Engineer: The binder covers a helix face, a neighbouring strand and nearby loops on a ribbon-helix-helix domain-containing protein from Sphingomonadales.

The target is: MPPAYRPPVKRSVTIAGHPTSISLEPMFWDALEAEAARQALPVNALVARIDVERMEADDPPNLTSAIRQWLWRSRPGQIAP

The starting 75-residue minibinder is: SPPRRRLPLEDVDEIIRRNRARLQLSFTSPETGNTGFLYTFIDRDDPDIGYLLYVFEGPDGRYLKAFLNRYRRNQ

Analyst: All structures and binding effects here are model predictions, not experimental findings. Each variant mutates the baseline, meaning the best binder so far, and is compared with it.

Engineer: R4L, N34T and G36V: keep or toss?

Analyst: Toss; predicted binding is far worse. Originally, binder R4 rests against target M55 and P60, N34 hydrogen-bonds to target E56, and G36 grazes target V52. The variant has no reliable pose, and no single mutation can be blamed.

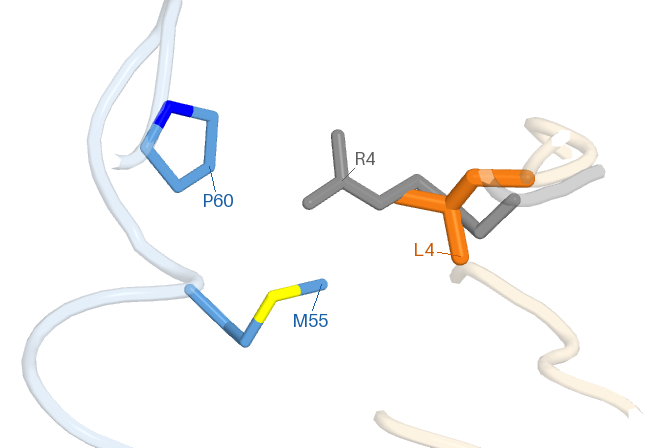
R4L is overlaid on the earlier pose, with the old side chain gray, the new orange, and target M55 and P60 blue. In every panel, a dashed line is a polar contact in that particular model; a bond that most other predictions lack is treated as absent in the text.

Engineer: How do you tag L9P: better, worse or tie?

Analyst: A predicted tie. This position in the binder's first helix has no lasting target contact with either side chain. The baseline stays.

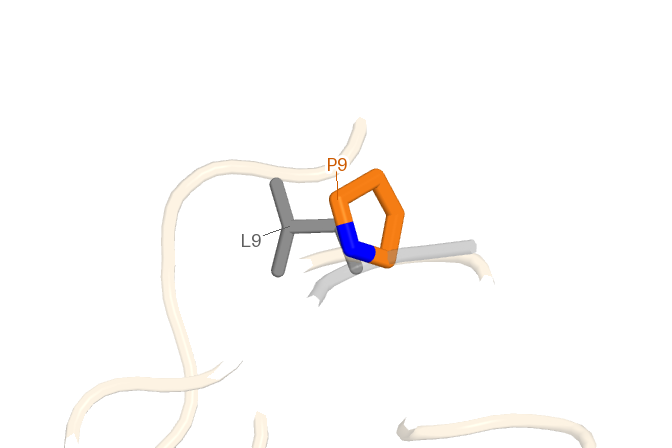
L9P has no target residue near enough to draw.

Engineer: Sort F67Y, Y71F and N74P: stronger binder, weaker binder or no change?

Analyst: Stronger, as modelled, and this becomes the baseline. On the binder's fourth strand, Y67 keeps the contact with target M55, while F71 adds target G17 to H18. Loop residue P74 newly meets target P19. Elsewhere, binder T32 and K65 gain hydrogen bonds to target E56 and the M55 backbone, respectively. Broader packing may help, but the credit belongs to the set.

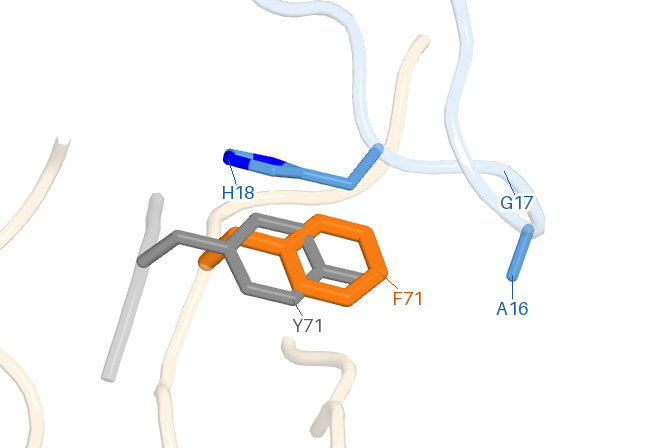
Y71F appears with target A16, G17 and H18.

Engineer: G36L: good idea or bad idea?

Analyst: Bad idea; predicted binding drops sharply. Glycine on the binder's second strand only brushes target V52, and leucine leaves no dependable pose. In this baseline, there may be no room for it.

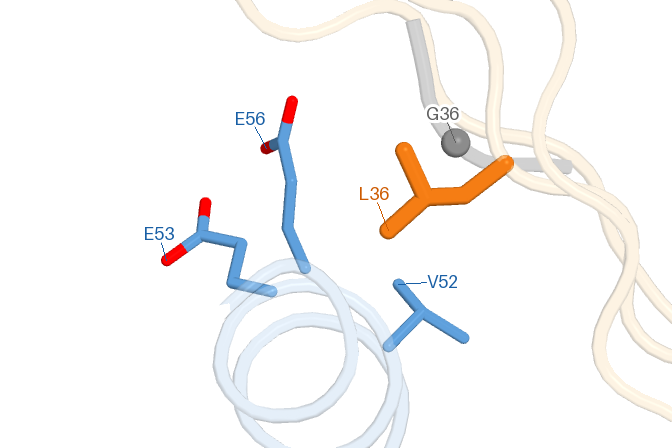
G36L appears with target V52, E53 and E56.

Engineer: Do R4L, I42T and L52Y damage the interface?

Analyst: No, they are predicted to benefit binding, and all carry forward. On the binder's third strand, Y52 retains contact with target H18, adds I15 and hydrogen-bonds to its backbone, which leucine's side chain cannot do. Binder L4 still touches target M55 while removing a positive charge near target R54. Either could help, despite lost contacts from binder T40 and P74. Position 42 makes no steady contact.

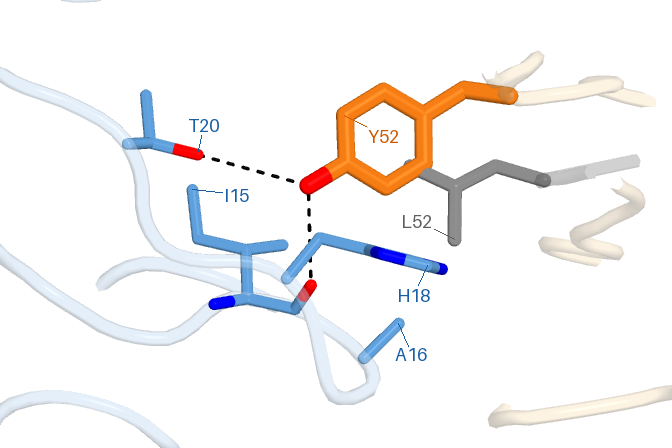
L52Y is shown with target I15, A16, H18 and T20.

Engineer: Keep or toss E10P, G36L and F37L?

Analyst: Toss; computed binding is far worse, with no trustworthy pose. Binder E10 and F37 have no steady target contacts to lose. G36L, already harmful alone, is the likely cause, though proline could also disturb the first helix.

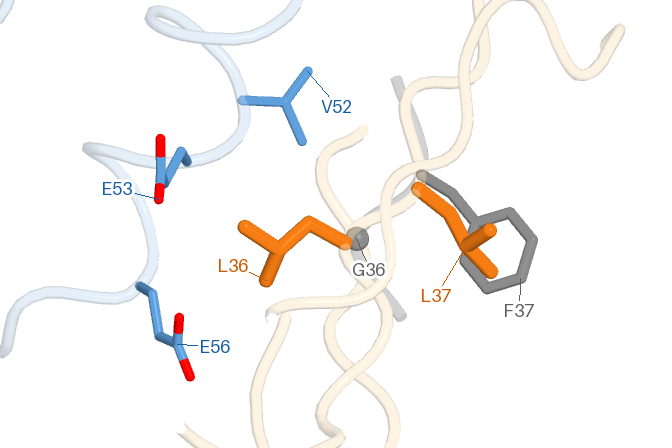
G36L and F37L are shown with target V52, E53 and E56.

Engineer: Better, worse or tie for P8S?

Analyst: Worse, by prediction. Neither loop residue holds a target contact. Binder K65 trades its bond to the target's M55 backbone for a salt bridge with D58, and binder R73 bonds to target H18. These shifts don't explain the loss.

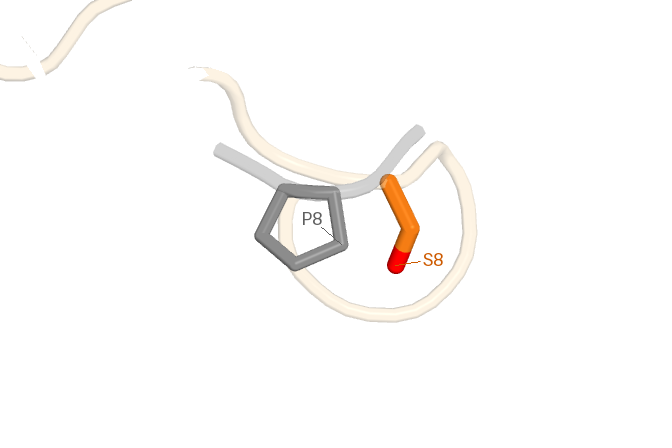
P8S has no target residue close enough to show.

Engineer: Which bin for Q24I, L25D and Y67F: stronger, weaker or unchanged?

Analyst: Far weaker in the model, without a credible pose. In the baseline, first-strand Q24 and L25 touch target A16 and V52, and Y67 touches target M55. Putting charged aspartate against nonpolar valine is plausibly costly, though that mutation isn't isolated.

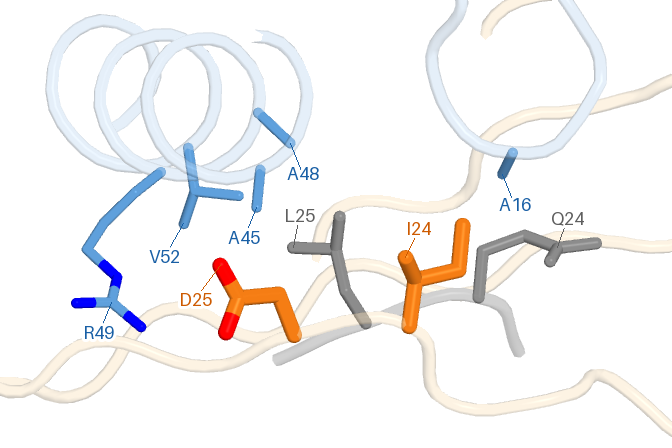
L25D and Q24I appear with target A16, A48, R49 and V52.

Engineer: Is F56V a good or bad idea?

Analyst: Good idea; predicted affinity rises, making this the baseline. The third-strand phenylalanine touches target V52, M55 and E56, whereas valine touches only M55. Binder K65 loses some contacts, but L4 and Y67 now reach target P60. The smaller side chain may let the binder settle differently.

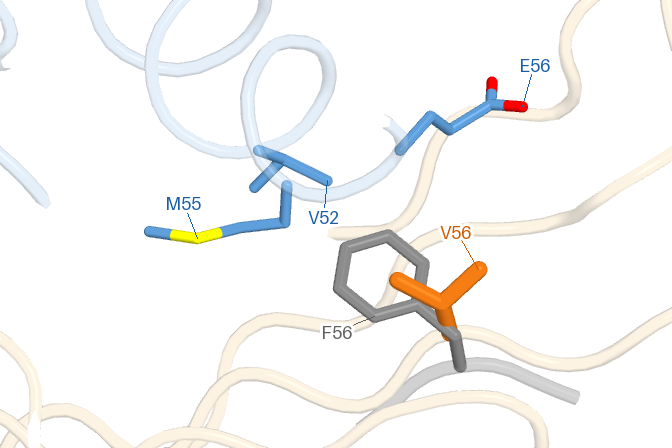
F56V appears with target V52, M55 and E56.

Engineer: Can you tell whether R20G, G36L and F37L harm the interface?

Analyst: Binding is expected to hold, so the baseline stays. Binder L36 now lies against target V52, E53 and E56, position 37 loses its faint contact, and position 20 has none. Perhaps F56V has freed room for leucine, although R20G also distinguishes this from the earlier attempts.

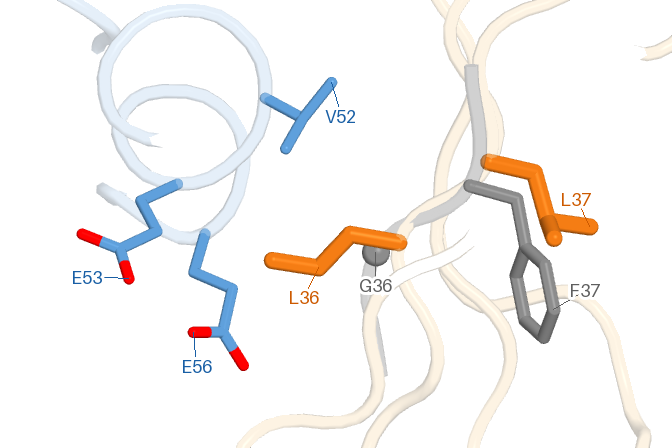
G36L and F37L are drawn with target V52, E53 and E56.

Engineer: L25M, Y52H and F71W: keep or toss?

Analyst: Either; predicted binding is about level, and the baseline stands. Binder H52 preserves the hydrogen bond to the target's I15 backbone, and W71 still meets target H18. Binder M25 reaches beyond target V52 to A48 and R49, with no net gain for the set.

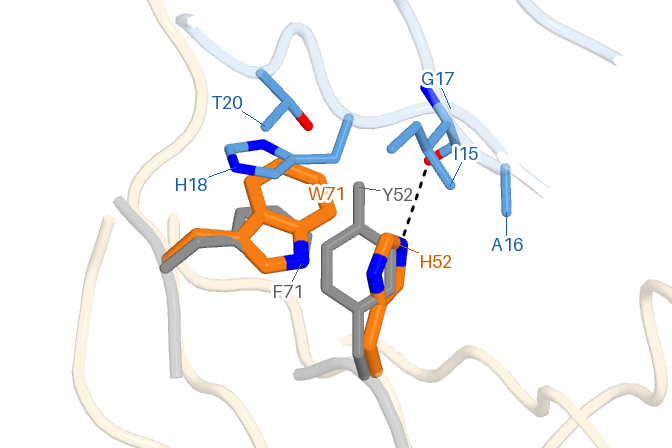
Y52H and F71W appear with target I15, A16, G17 and H18.

Engineer: Tag E31R, K65Q and Y67L: better, worse or tie?

Analyst: A computed tie, so none is adopted. Binder Q65 bonds to the target backbone at M55 and A57 instead of E56 and A57, suggesting lysine's charge is dispensable. Binder L67 keeps target M55 but loses P60, and R31 only skims target E56.

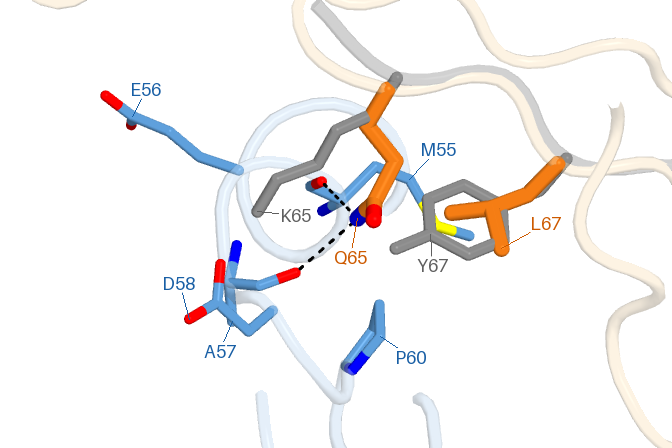
K65Q and Y67L appear with target M55, E56, A57, D58 and P60.

Engineer: Stronger, weaker or unchanged with F27W, G36E and F37Y?

Analyst: Much weaker, the model predicts, with no reliable pose. Baseline F27 lies against target R49 and E53, while G36 and F37 graze target V52. The new glutamate may be repelled by target E53 and E56, though the larger rings could contribute.

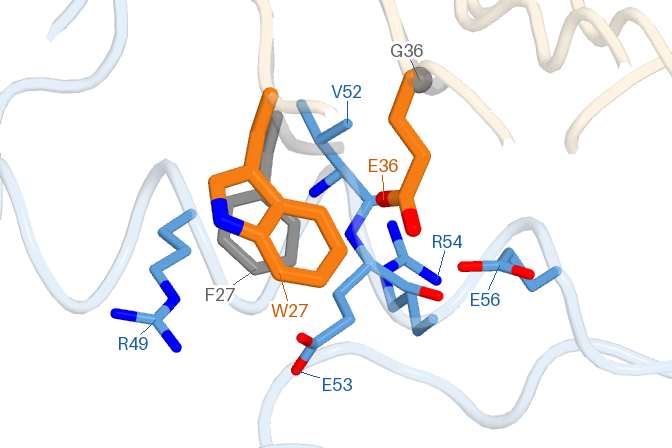
F27W and G36E are overlaid on the earlier pose with target R49, V52, E53 and E56.

Engineer: Y52L, Y54F and P74N: good idea or bad?

Analyst: Bad; modelled binding falls steeply. Binder L52 loses the backbone hydrogen bond and scarcely reaches target I15 and A16. Third-strand F54 still packs but lacks the hydroxyl that bonds to target D51, and N74 releases target P19. The lost hydrogen bonds probably matter, though their shares are unknown.

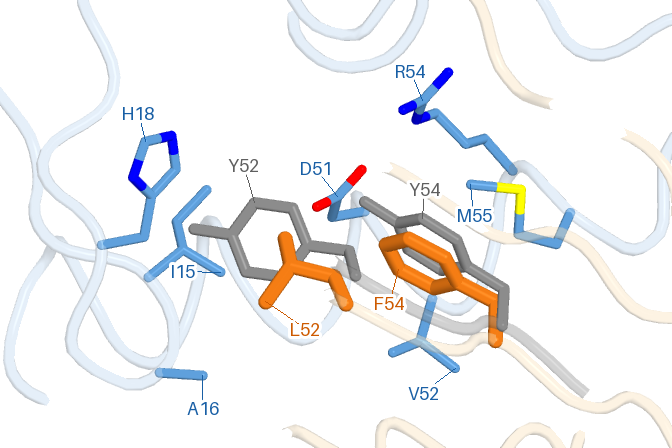
Y54F and Y52L appear with target I15, H18, D51 and M55.

Engineer: Do Q24R, F27K and Y54F damage the interface?

Analyst: Yes, predicted binding suffers greatly, and the pose is uncertain. The hydroxyl that bonds to target D51 goes again, lysine replaces a ring beside positively charged target R49, and arginine replaces the glutamine at target A16. Any could contribute.

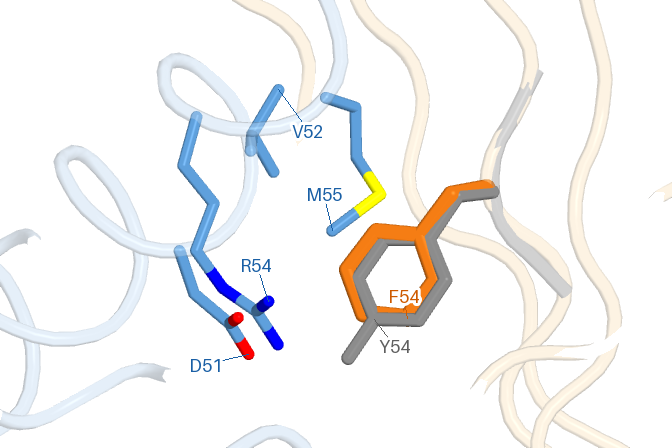
Y54F is shown with target D51, V52, R54 and M55.

Engineer: Keep or toss F37Y, Y52F and Y67D?

Analyst: Toss; expected binding is far worse, with no dependable pose. Binder F37 hardly touches the target, but Y52F removes the hydroxyl that bonds to target I15, and Y67D puts charge where a ring covers nonpolar target M55 and P60. Both are plausible causes.

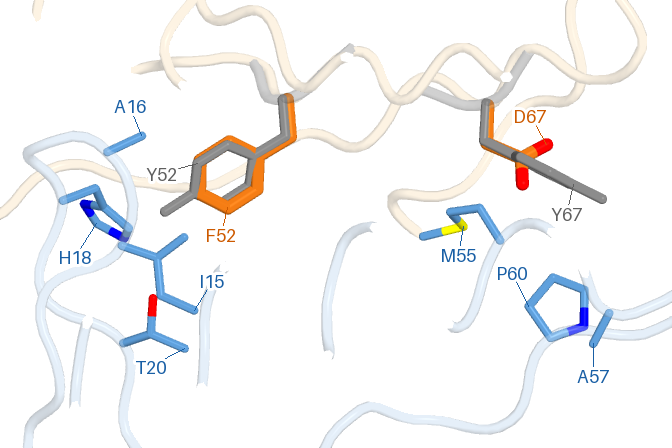
Y52F and Y67D are overlaid on the earlier pose with target I15, H18, M55 and P60.

Engineer: Better, worse or tie for F37L?

Analyst: A predicted tie, leaving the baseline in place. Both side chains merely brush target V52, so the ring seems unnecessary.

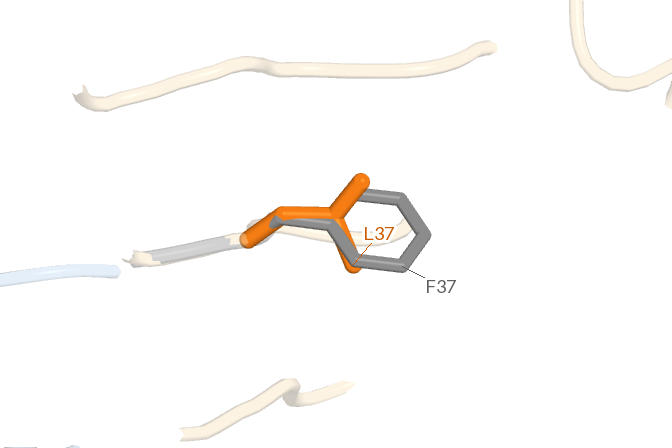
F37L has no target residue near enough to draw.

Engineer: Which design comes out best?

Analyst: The one carrying R4L, I42T, L52Y, F56V, F67Y, Y71F and N74P, predicted to bind far better than the start.

Its sequence is: SPPLRRLPLEDVDEIIRRNRARLQLSFTSPETGNTGFLYTFTDRDDPDIGYYLYVVEGPDGRYLKAYLNRFRRPQ

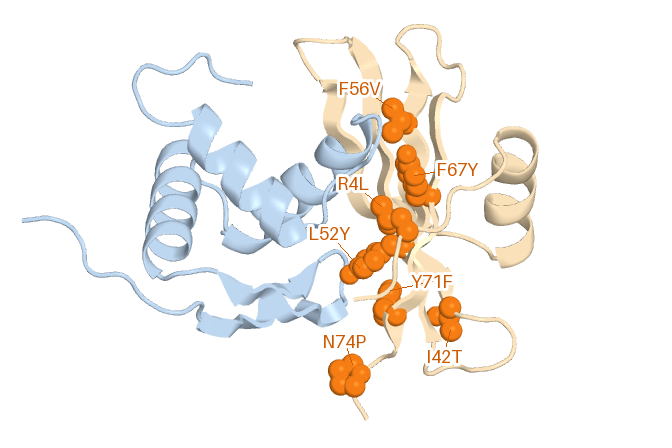
The final complex shows the target in pale blue, the binder in pale orange and the mutated side chains as orange spheres.

Engineer: What does this target want from a binder?

Analyst: The predictions favor hydrophobic packing around target M55 and P60, from binder L4, a compact V56, and tyrosine or leucine at 67. They also favor hydrogen bonds: tyrosine or histidine at binder 52 to the target's I15 backbone, Y54 to target D51, and lysine or glutamine at 65 to the target backbone around A57. The best design also holds target E56 with binder T32 and N34, covers the target helix with binder L25 and F27, and sets an aromatic ring at 71 against target H18.

The predictions argue against charge at binder 25, 27, 36 or 67, losing the hydrogen bonds at 52 and 54, serine at 8, and enlarging G36 while bulky F56 remains. Most of these preferences come from combined mutations, so they are inferences about individual positions.